User: What surface does this minibinder cover on its target, a mitochondrial protein from Dendrobium, or possibly one domain of it?

The target sequence is: MFSFKCNTLINAQLAGSLQSLTVTRPDIAFATNVICQHMHAPTTYDHQLLKRLLRYIKGTLHYGLPLSKGELKLTTYSDADWAADMDERKFVSGFCTYLGSNLILWSVKKQATVARSSTEAEYRALAAATSDVLWLRRLMADFHVPRSQATSIFCDNISTLTLAHNPVFHARTKHIEIDHHFISDRIRHNTIDVSHISSLDQPADILTKPLSATRFSSLRDKLTIC

The 81-residue starting binder is: EGKFHKIFIKALDEVIEEINEEISDELKKEEFKIAFLDIVISILENIEDKNEDLKDLIESLKERRLKVLEKILEILKRENQ

Here is the predicted structure of the unmutated complex.
Amino acid sequence: MFSFKCNTLINAQLAGSLQSLTVTRPDIAFATNVICQHMHAPTTYDHQLLKRLLRYIKGTLHYGLPLSKGELKLTTYSDADWAADMDERKFVSGFCTYLGSNLILWSVKKQATVARSSTEAEYRALAAATSDVLWLRRLMADFHVPRSQATSIFCDNISTLTLAHNPVFHARTKHIEIDHHFISDRIRHNTIDVSHISSLDQPADILTKPLSATRFSSLRDKLTIC
Amino acid sequence: EGKFHKIFIKALDEVIEEINEEISDELKKEEFKIAFLDIVISILENIEDKNEDLKDLIESLKERRLKVLEKILEILKRENQ
Repeated sequence: MFSFKCNTLINAQLAGSLQSLTVTRPDIAFATNVICQHMHAPTTYDHQLLKRLLRYIKGTLHYGLPLSKGELKLTTYSDADWAADMDERKFVSGFCTYLGSNLILWSVKKQATVARSSTEAEYRALAAATSDVLWLRRLMADFHVPRSQATSIFCDNISTLTLAHNPVFHARTKHIEIDHHFISDRIRHNTIDVSHISSLDQPADILTKPLSATRFSSLRDKLTIC
Repeated sequence: EGKFHKIFIKALDEVIEEINEEISDELKKEEFKIAFLDIVISILENIEDKNEDLKDLIESLKERRLKVLEKILEILKRENQ
């Protein structure tokens, strides 16, 4: 029993965390202000203004994903922000999964449990991403498009990568032992491939981390060009 | 009632039709629509004072995103046959 409603419900729950997503796109903040100005007293002139704004958004879409032309690969990016809630010591975790250049699954969640380090937070985020990748691979097999090659999962934490590839660290990680065993089994069976990505290229940061607002003023001119 | 919703949807649907005309590859076209809708949804979600018209608009966009995703899986199913 697999339906798009299950996948879409996961993606729709991202809506409660989209504020962190919009912080990483300063043009989104500017577009939000324009929309707010016209939302309270809409006119027919607003249709053309909104259309121009939507065309600007369309024209500025760029994907920096390392995908080849014509390749339909699953690629996942996972990240965690351990310091996101210092009062309760809970972390925010997120991941996004692409099929080709298409974002088809993502999640942002404030974890109920306390992480003891950024490495632990990243590792738990990796485990959650892995679980959803496995579910997606099964769904795709049910649609007769099975993935026989390992699904790439990228993270930007070197210590997390070391832990994922080296099971002899179990004694130091017993508080995440279930997640560690889960991830190492999937790597061993060539179901996932966990690789490094630079923090600069990490798209999951959109889901987990606040962005500096210093780039807001630079986008005003771009909205007037198209 | 819902006047902003109607104006926004009309503008959105016209731009989506431009995407349909500009991109001929069936899969790439739907992929582009997902990326476009995600950014538009994030813009609307960033608005703090959401009235019911805006909330209904956001849900309408999420339903459109779902249909695009369903189309992508249909395309993949056909290619596997």

Reply: The surface in question spans helices, strands and loops, mixing hydrophobic side chains with lysine, arginine and histidine. The starting binder has three helices and cannot be placed reliably on the target. All structures and binding effects here come from computation, not measurement. Each mutant is compared with the template, meaning the best design so far.

User: Does p.Ile7Leu/p.Leu73Met, in binder helices 1 and 3, improve predicted recognition of the target?

Reply: Neither original residue has dependable contacts. No; predicted recognition is essentially unaffected. Both substitutions keep hydrophobic character, the placement stays uncertain, and the starting design remains the template.

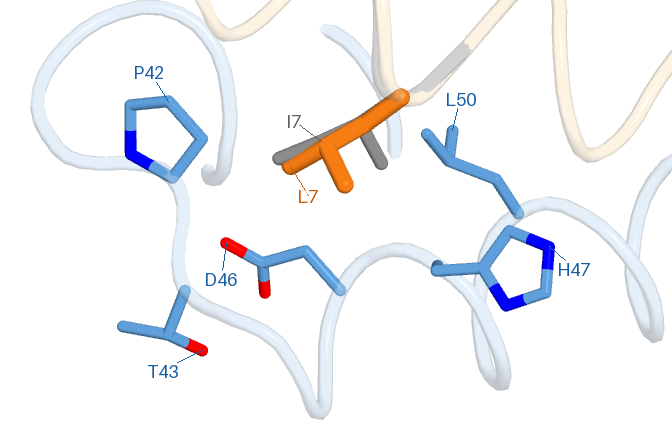
Overlay of p.Ile7Leu near target Asp46, His47 and Leu50, with the old side chain gray, the new one orange and target residues blue. The close-ups each come from a single predicted structure, whose polar contacts are dashed; only those that persist from model to model count as bonds in the text.

User: Up, down, or flat: how does p.Leu73Ser affect predicted binding?

Reply: Binder Leu73 has no established partner. Flat. Trading a greasy side chain for a small polar one leaves the binder unplaced and the template unchanged.

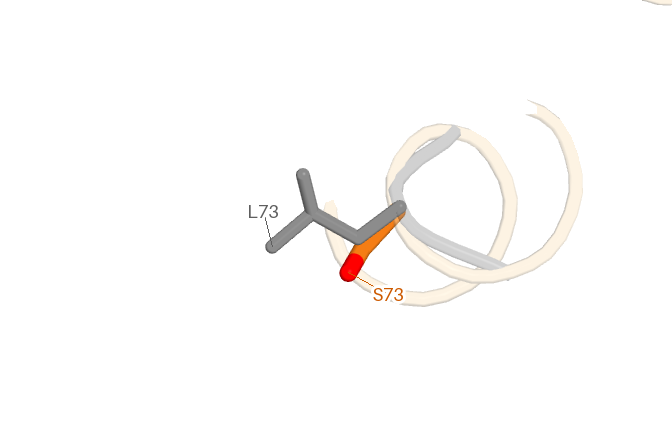
Overlay of p.Leu73Ser, with no target residue close enough to draw.

User: How does p.Lys28Arg, in helix 2, fare against the template?

Reply: The contacts of binder Lys28 are unknown. The mutant is predicted to fare about equally. It keeps the positive charge, yields no clear interface and is not retained.

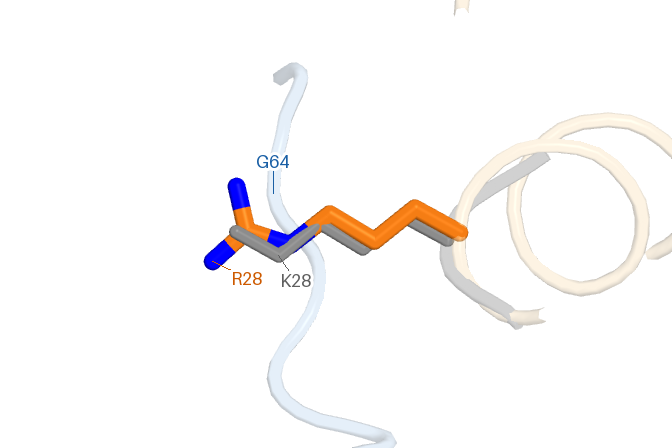
Overlay of p.Lys28Arg near target Gly64.

User: If we make p.Asn46Arg, also in helix 2, do we lose affinity?

Reply: Binder Asn46 has no assignable contacts. No, predicted affinity is roughly kept. The longer, charged side chain does not settle the binder anywhere, and the template stands.

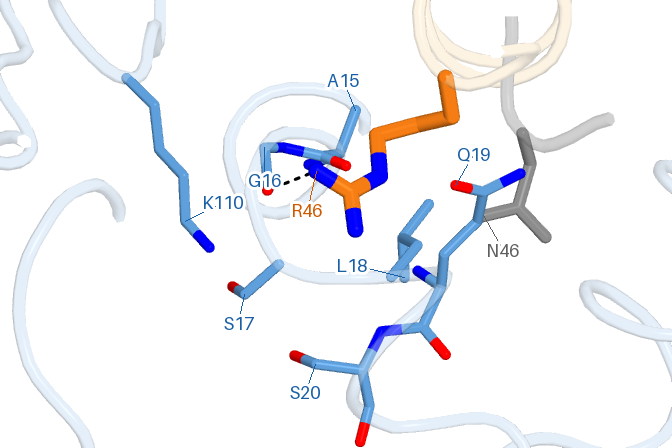
Close-up of p.Asn46Arg with target Ser17, Leu18, Gln19 and Lys110.

User: Does p.Glu14Gln, in helix 1, improve recognition?

Reply: What binder Glu14 touches is unresolved. No, predicted recognition worsens, so glutamate stays. Glutamine is similar in size but neutral, which suggests the charge matters, although no reliable contacts confirm this.

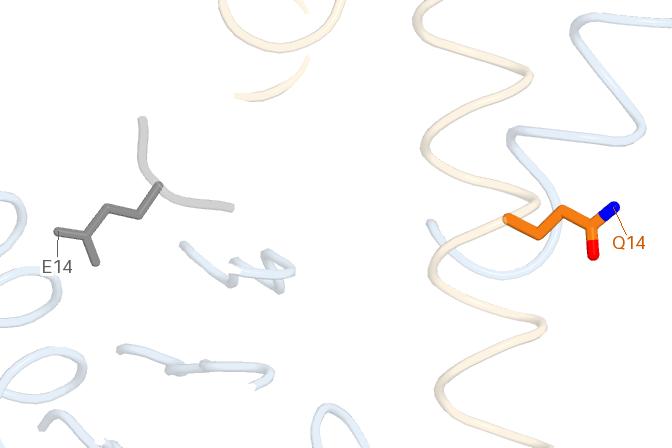
Overlay of p.Glu14Gln, with no target residue within drawing range.

User: Up, down, or flat for p.Glu18Ala, one helical turn along?

Reply: Binder Glu18 likewise has no defined partner. Predicted binding goes down, and the substitution is dropped. Losing an acidic group may again be the cost, but the placement is too uncertain to tell.

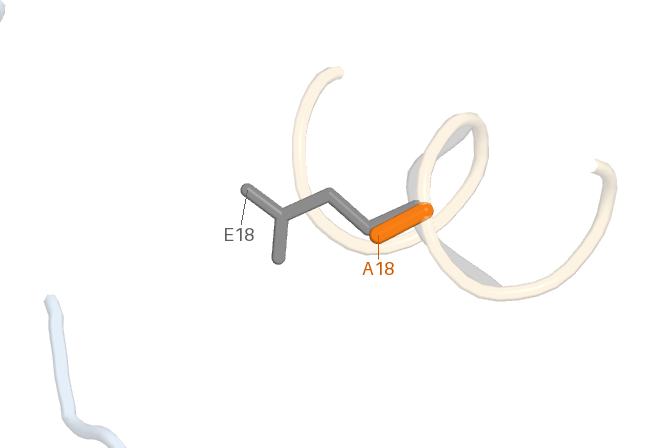
Overlay of p.Glu18Ala, with no target residue near enough to show.

User: How does p.Leu66Ile, in helix 3, compare with the template?

Reply: Binder Leu66 has no trustworthy contacts. The mutant fares about equally in the prediction. Moving the side chain's branch point brings no definite docking, so leucine stays.

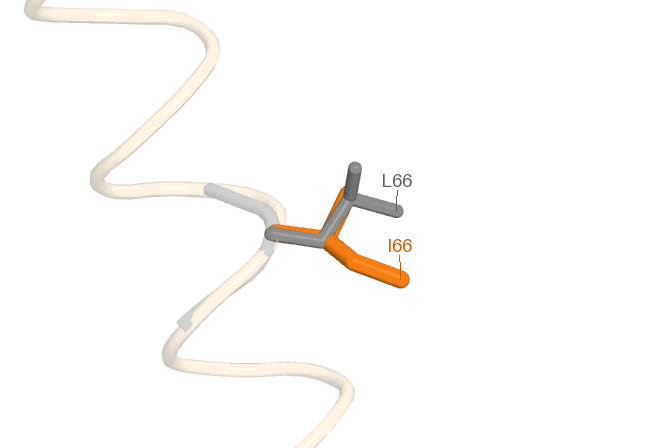
Overlay of p.Leu66Ile, with no target residue close enough to appear.

User: Do we lose affinity with p.Ile72Val, in the same helix?

Reply: No partner can be named for binder Ile72. No, modelled affinity holds about level. The side chain is one carbon smaller, the placement is still unresolved, and the template is unchanged.

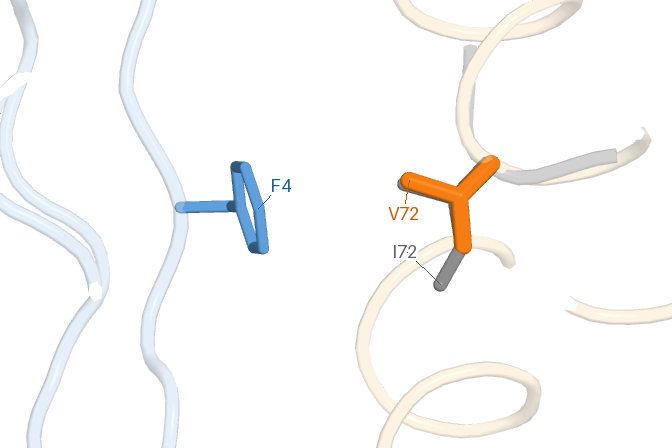
Overlay of p.Ile72Val near target Phe4.

User: Does p.Asp38Asn/p.Asn46Met, both in helix 2, improve recognition?

Reply: Neither original residue has a settled contact. Yes, predicted recognition improves, and this becomes the template. The binder now takes a defined position, with its Asn38 against target Leu105 and Trp106 and its Met46 against target Lys110. Removing a charge may suit that hydrophobic strand, and methionine may lie along the lysine's hydrocarbon stem. Since the substitutions come together, neither can take the credit alone.

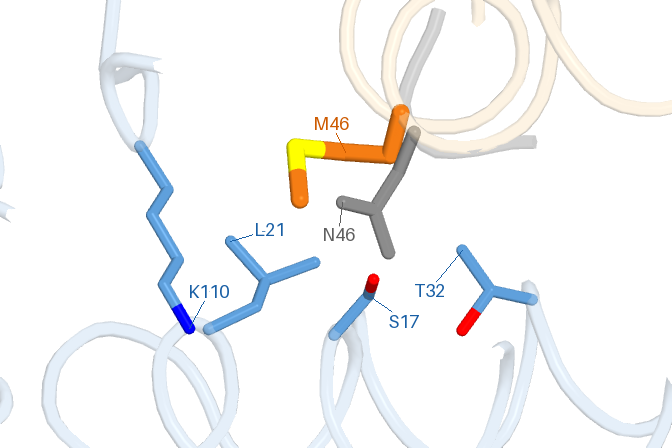
Overlay of p.Asn46Met with target Ser17, Leu21, Thr32 and Lys110.

User: Up, down, or flat: what does p.Ile39Asn, in helix 2, do?

Reply: Binder Ile39 rests against target Ile57, Leu61 and Trp106. Predicted binding goes up, making this the template. Binder Asn39 hydrogen-bonds to the backbone of target Leu21 and Val23 and nestles against Thr22 and Val23, while binder Phe36 loses touch with target Leu61. The amide probably helps by satisfying backbone groups, which an isoleucine side chain cannot do.

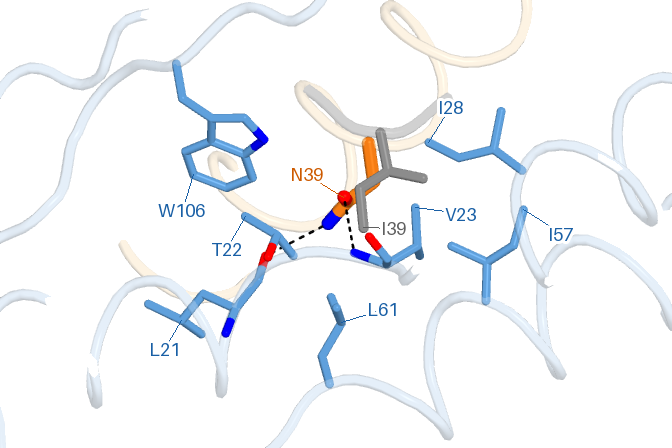
Close-up of p.Ile39Asn with target Leu21, Thr22, Val23, Ile57, Leu61 and Trp106.

User: How does the adjacent p.Val40Phe fare?

Reply: Binder Val40 touches target Leu54. The mutant is predicted to fare far worse and is discarded. It has no dependable placement, plausibly because the ring is too bulky for the space valine fills against the target helix.

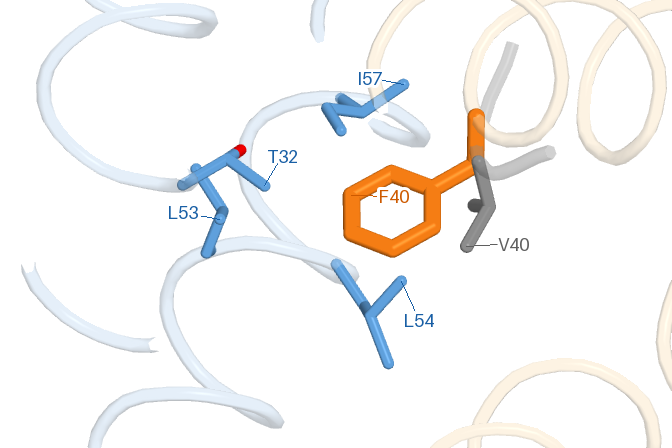
Close-up of p.Val40Phe with target Thr32, Leu53, Leu54 and Ile57.

User: If we make p.Glu31Leu, earlier in helix 2, do we lose affinity?

Reply: Binder Glu31 lies against target Leu67. No, we gain predicted affinity, and this becomes the template. Binder Leu31 meets target Asn102, and binder Val40 picks up target Ile57. Meanwhile binder Phe8 loses target Ile35, binder Ala35 loses target Leu21, and binder Asn39 gives up its hydrogen bond to that leucine. An uncharged side chain may suit these largely hydrophobic surroundings, though the mixed contact changes do not fully explain the gain.

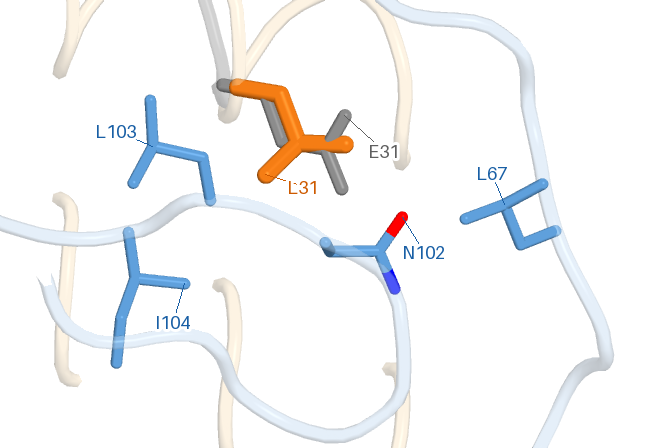
Close-up of p.Glu31Leu with target Leu67, Asn102, Leu103 and Ile104.

User: Does p.Lys28Arg improve recognition on this template?

Reply: Binder Lys28 makes no persistent contact with the target. No, predicted recognition worsens sharply, so the template stands. The binder loses its defined position, and the contacts do not explain why so conservative a change costs so much.

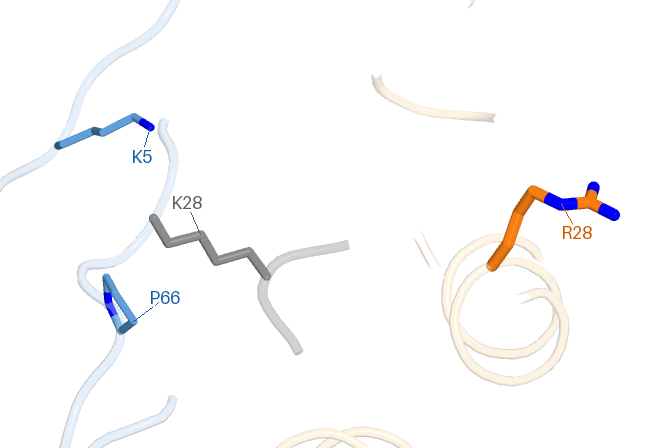
Overlay of p.Lys28Arg near target Lys5 and Pro66.

User: Up, down, or flat for p.Ser42Thr/p.Lys55Glu, in helices 2 and 3?

Reply: Binder Ser42 only grazes target Trp106, and binder Lys55 has no lasting partner. Predicted binding goes far down, the docking becomes uncertain, and the pair is dropped. Threonine's extra methyl might crowd the tryptophan, or the charge reversal might unsettle the binder, but the effects cannot be separated.

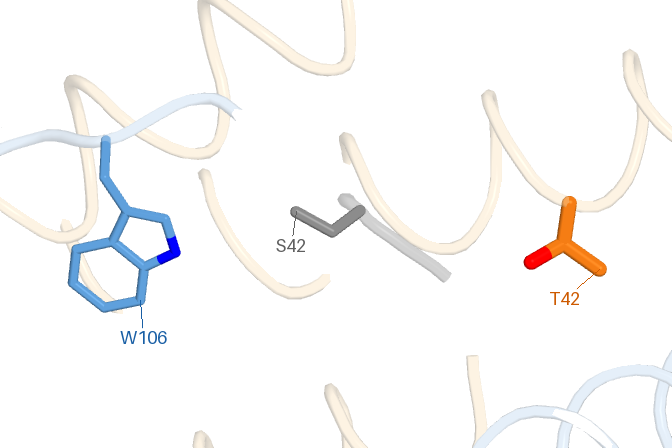
Overlay of p.Ser42Thr beside target Trp106.

User: How does p.Phe4His/p.Phe32Leu, in helices 1 and 2, fare?

Reply: Binder Phe4 sits among target His38, Met39, Pro42 and Leu50, while binder Phe32 leans on target Lys58, Leu61 and Tyr63. The mutant fares far worse in the prediction, and both phenylalanines stay. No reliable interface remains. Histidine is more polar and leucine lacks the broad ring, so either or both could weaken the packing.

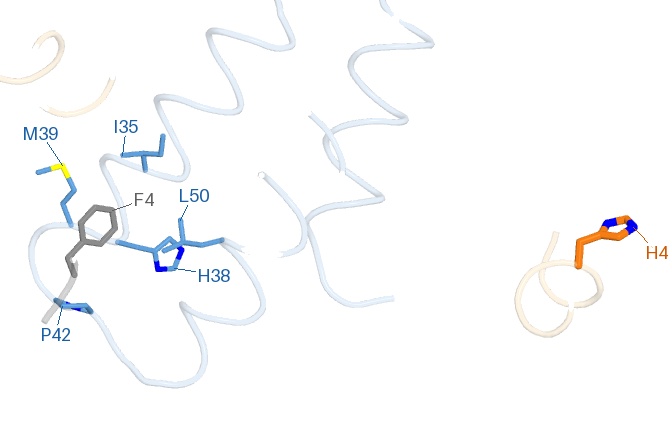
Overlay of p.Phe4His with target Ile35, His38, Met39, Pro42 and Leu50.

User: If we make p.Lys28Arg/p.Ala35Ser, both in helix 2, do we lose affinity?

Reply: Binder Lys28 has no regular partner, and binder Ala35 touches target Trp106. No, predicted affinity rises, and this becomes the template. Binder Arg28 lies along target Tyr63, Leu65 and Pro66, binder Ser35 meets target Leu21, and binder Val40 loses target Ile57. Arginine alone does far worse on the same template, so serine makes the difference in its presence, perhaps by shifting the helix so that arginine reaches the loop. Serine alone is untested.

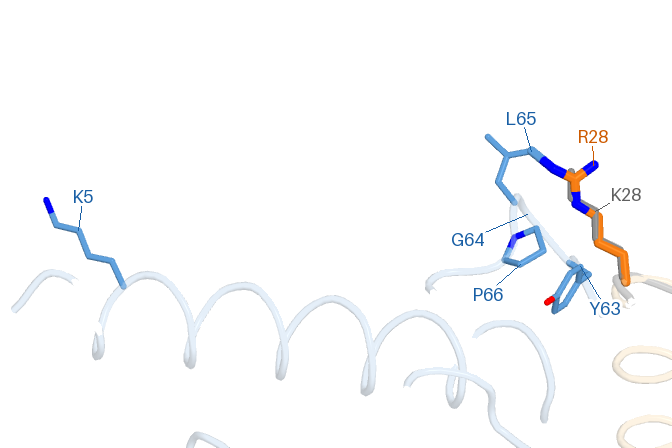
Close-up of p.Lys28Arg with target Tyr63, Gly64, Leu65 and Pro66.

User: Does p.Ser35Tyr improve recognition?

Reply: Binder Ser35 sits against target Leu21. No, predicted recognition worsens greatly, and serine stays. The mutant cannot be placed with any certainty. Since alanine and serine both fit here, tyrosine is probably too large.

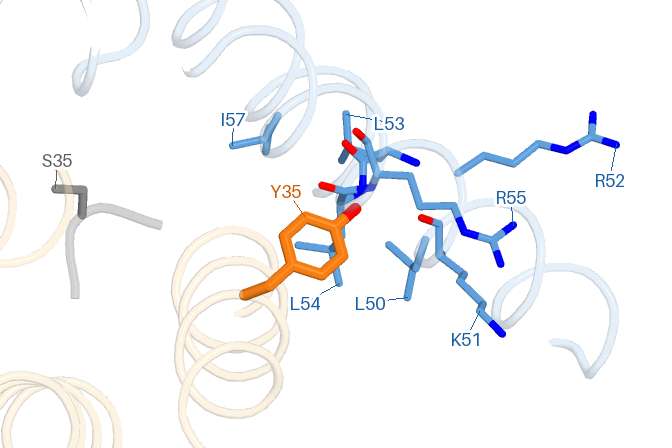
Overlay of p.Ser35Tyr with target Leu50, Lys51, Leu54, Arg55 and Ile57.

User: Which design comes out best overall?

Reply: The one carrying p.Lys28Arg/p.Glu31Leu/p.Ala35Ser/p.Asp38Asn/p.Ile39Asn/p.Asn46Met, all in helix 2. It is predicted to bind far better than the start, with a confidently modelled interface.

Its sequence is: EGKFHKIFIKALDEVIEEINEEISDELRKELFKISFLNNVISILEMIEDKNEDLKDLIESLKERRLKVLEKILEILKRENQ

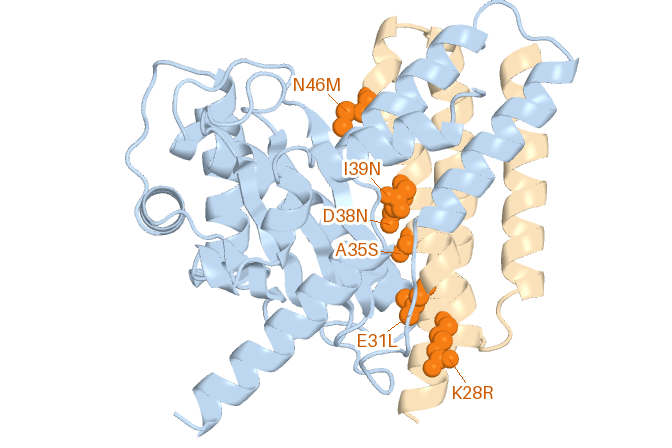
The whole final complex, with the target pale blue, the binder pale orange and side chains that differ from the start as orange spheres.

User: What does this target want from a binder?

Reply: The predictions favor a hydrophobic core with specific polar partners around it. On binder helix 1, Phe4 and Phe8 cover target Ile35 and Leu50. Acidic residues meet the target's basic edge through salt bridges: binder Glu14 with target Lys51, binder Glu18 with target Arg55 and Lys58, and binder Glu22 with target Lys58. That may explain the earlier cost of neutralizing positions 14 and 18.

On binder helix 2, they favor leucine at 31, compact valine at 40, and arginine at 28 paired with serine at 35. Binder Asn39 supplies an amide that, in the final model, bonds to the backbone of both target Leu21 and Val23. Binder Phe32 and Phe36 press against target Lys58, while binder Asn38 and Met46, favored as a pair, end up on target Trp106 and Val108 respectively.

Binder helix 3 lays Leu66, Leu69 and Leu73 across the hydrophobic patch around target Trp135, Leu139 and Phe143. Substitutions at 66 and 73 are neutral only in a binder with no defined position, so their tolerance in this interface is unknown.

The predictions argue against bulky rings at binder positions 35 and 40, neutralizing Glu14 or Glu18, replacing Phe4 and Phe32 together, combining Thr42 with Glu55, and introducing Arg28 without Ser35.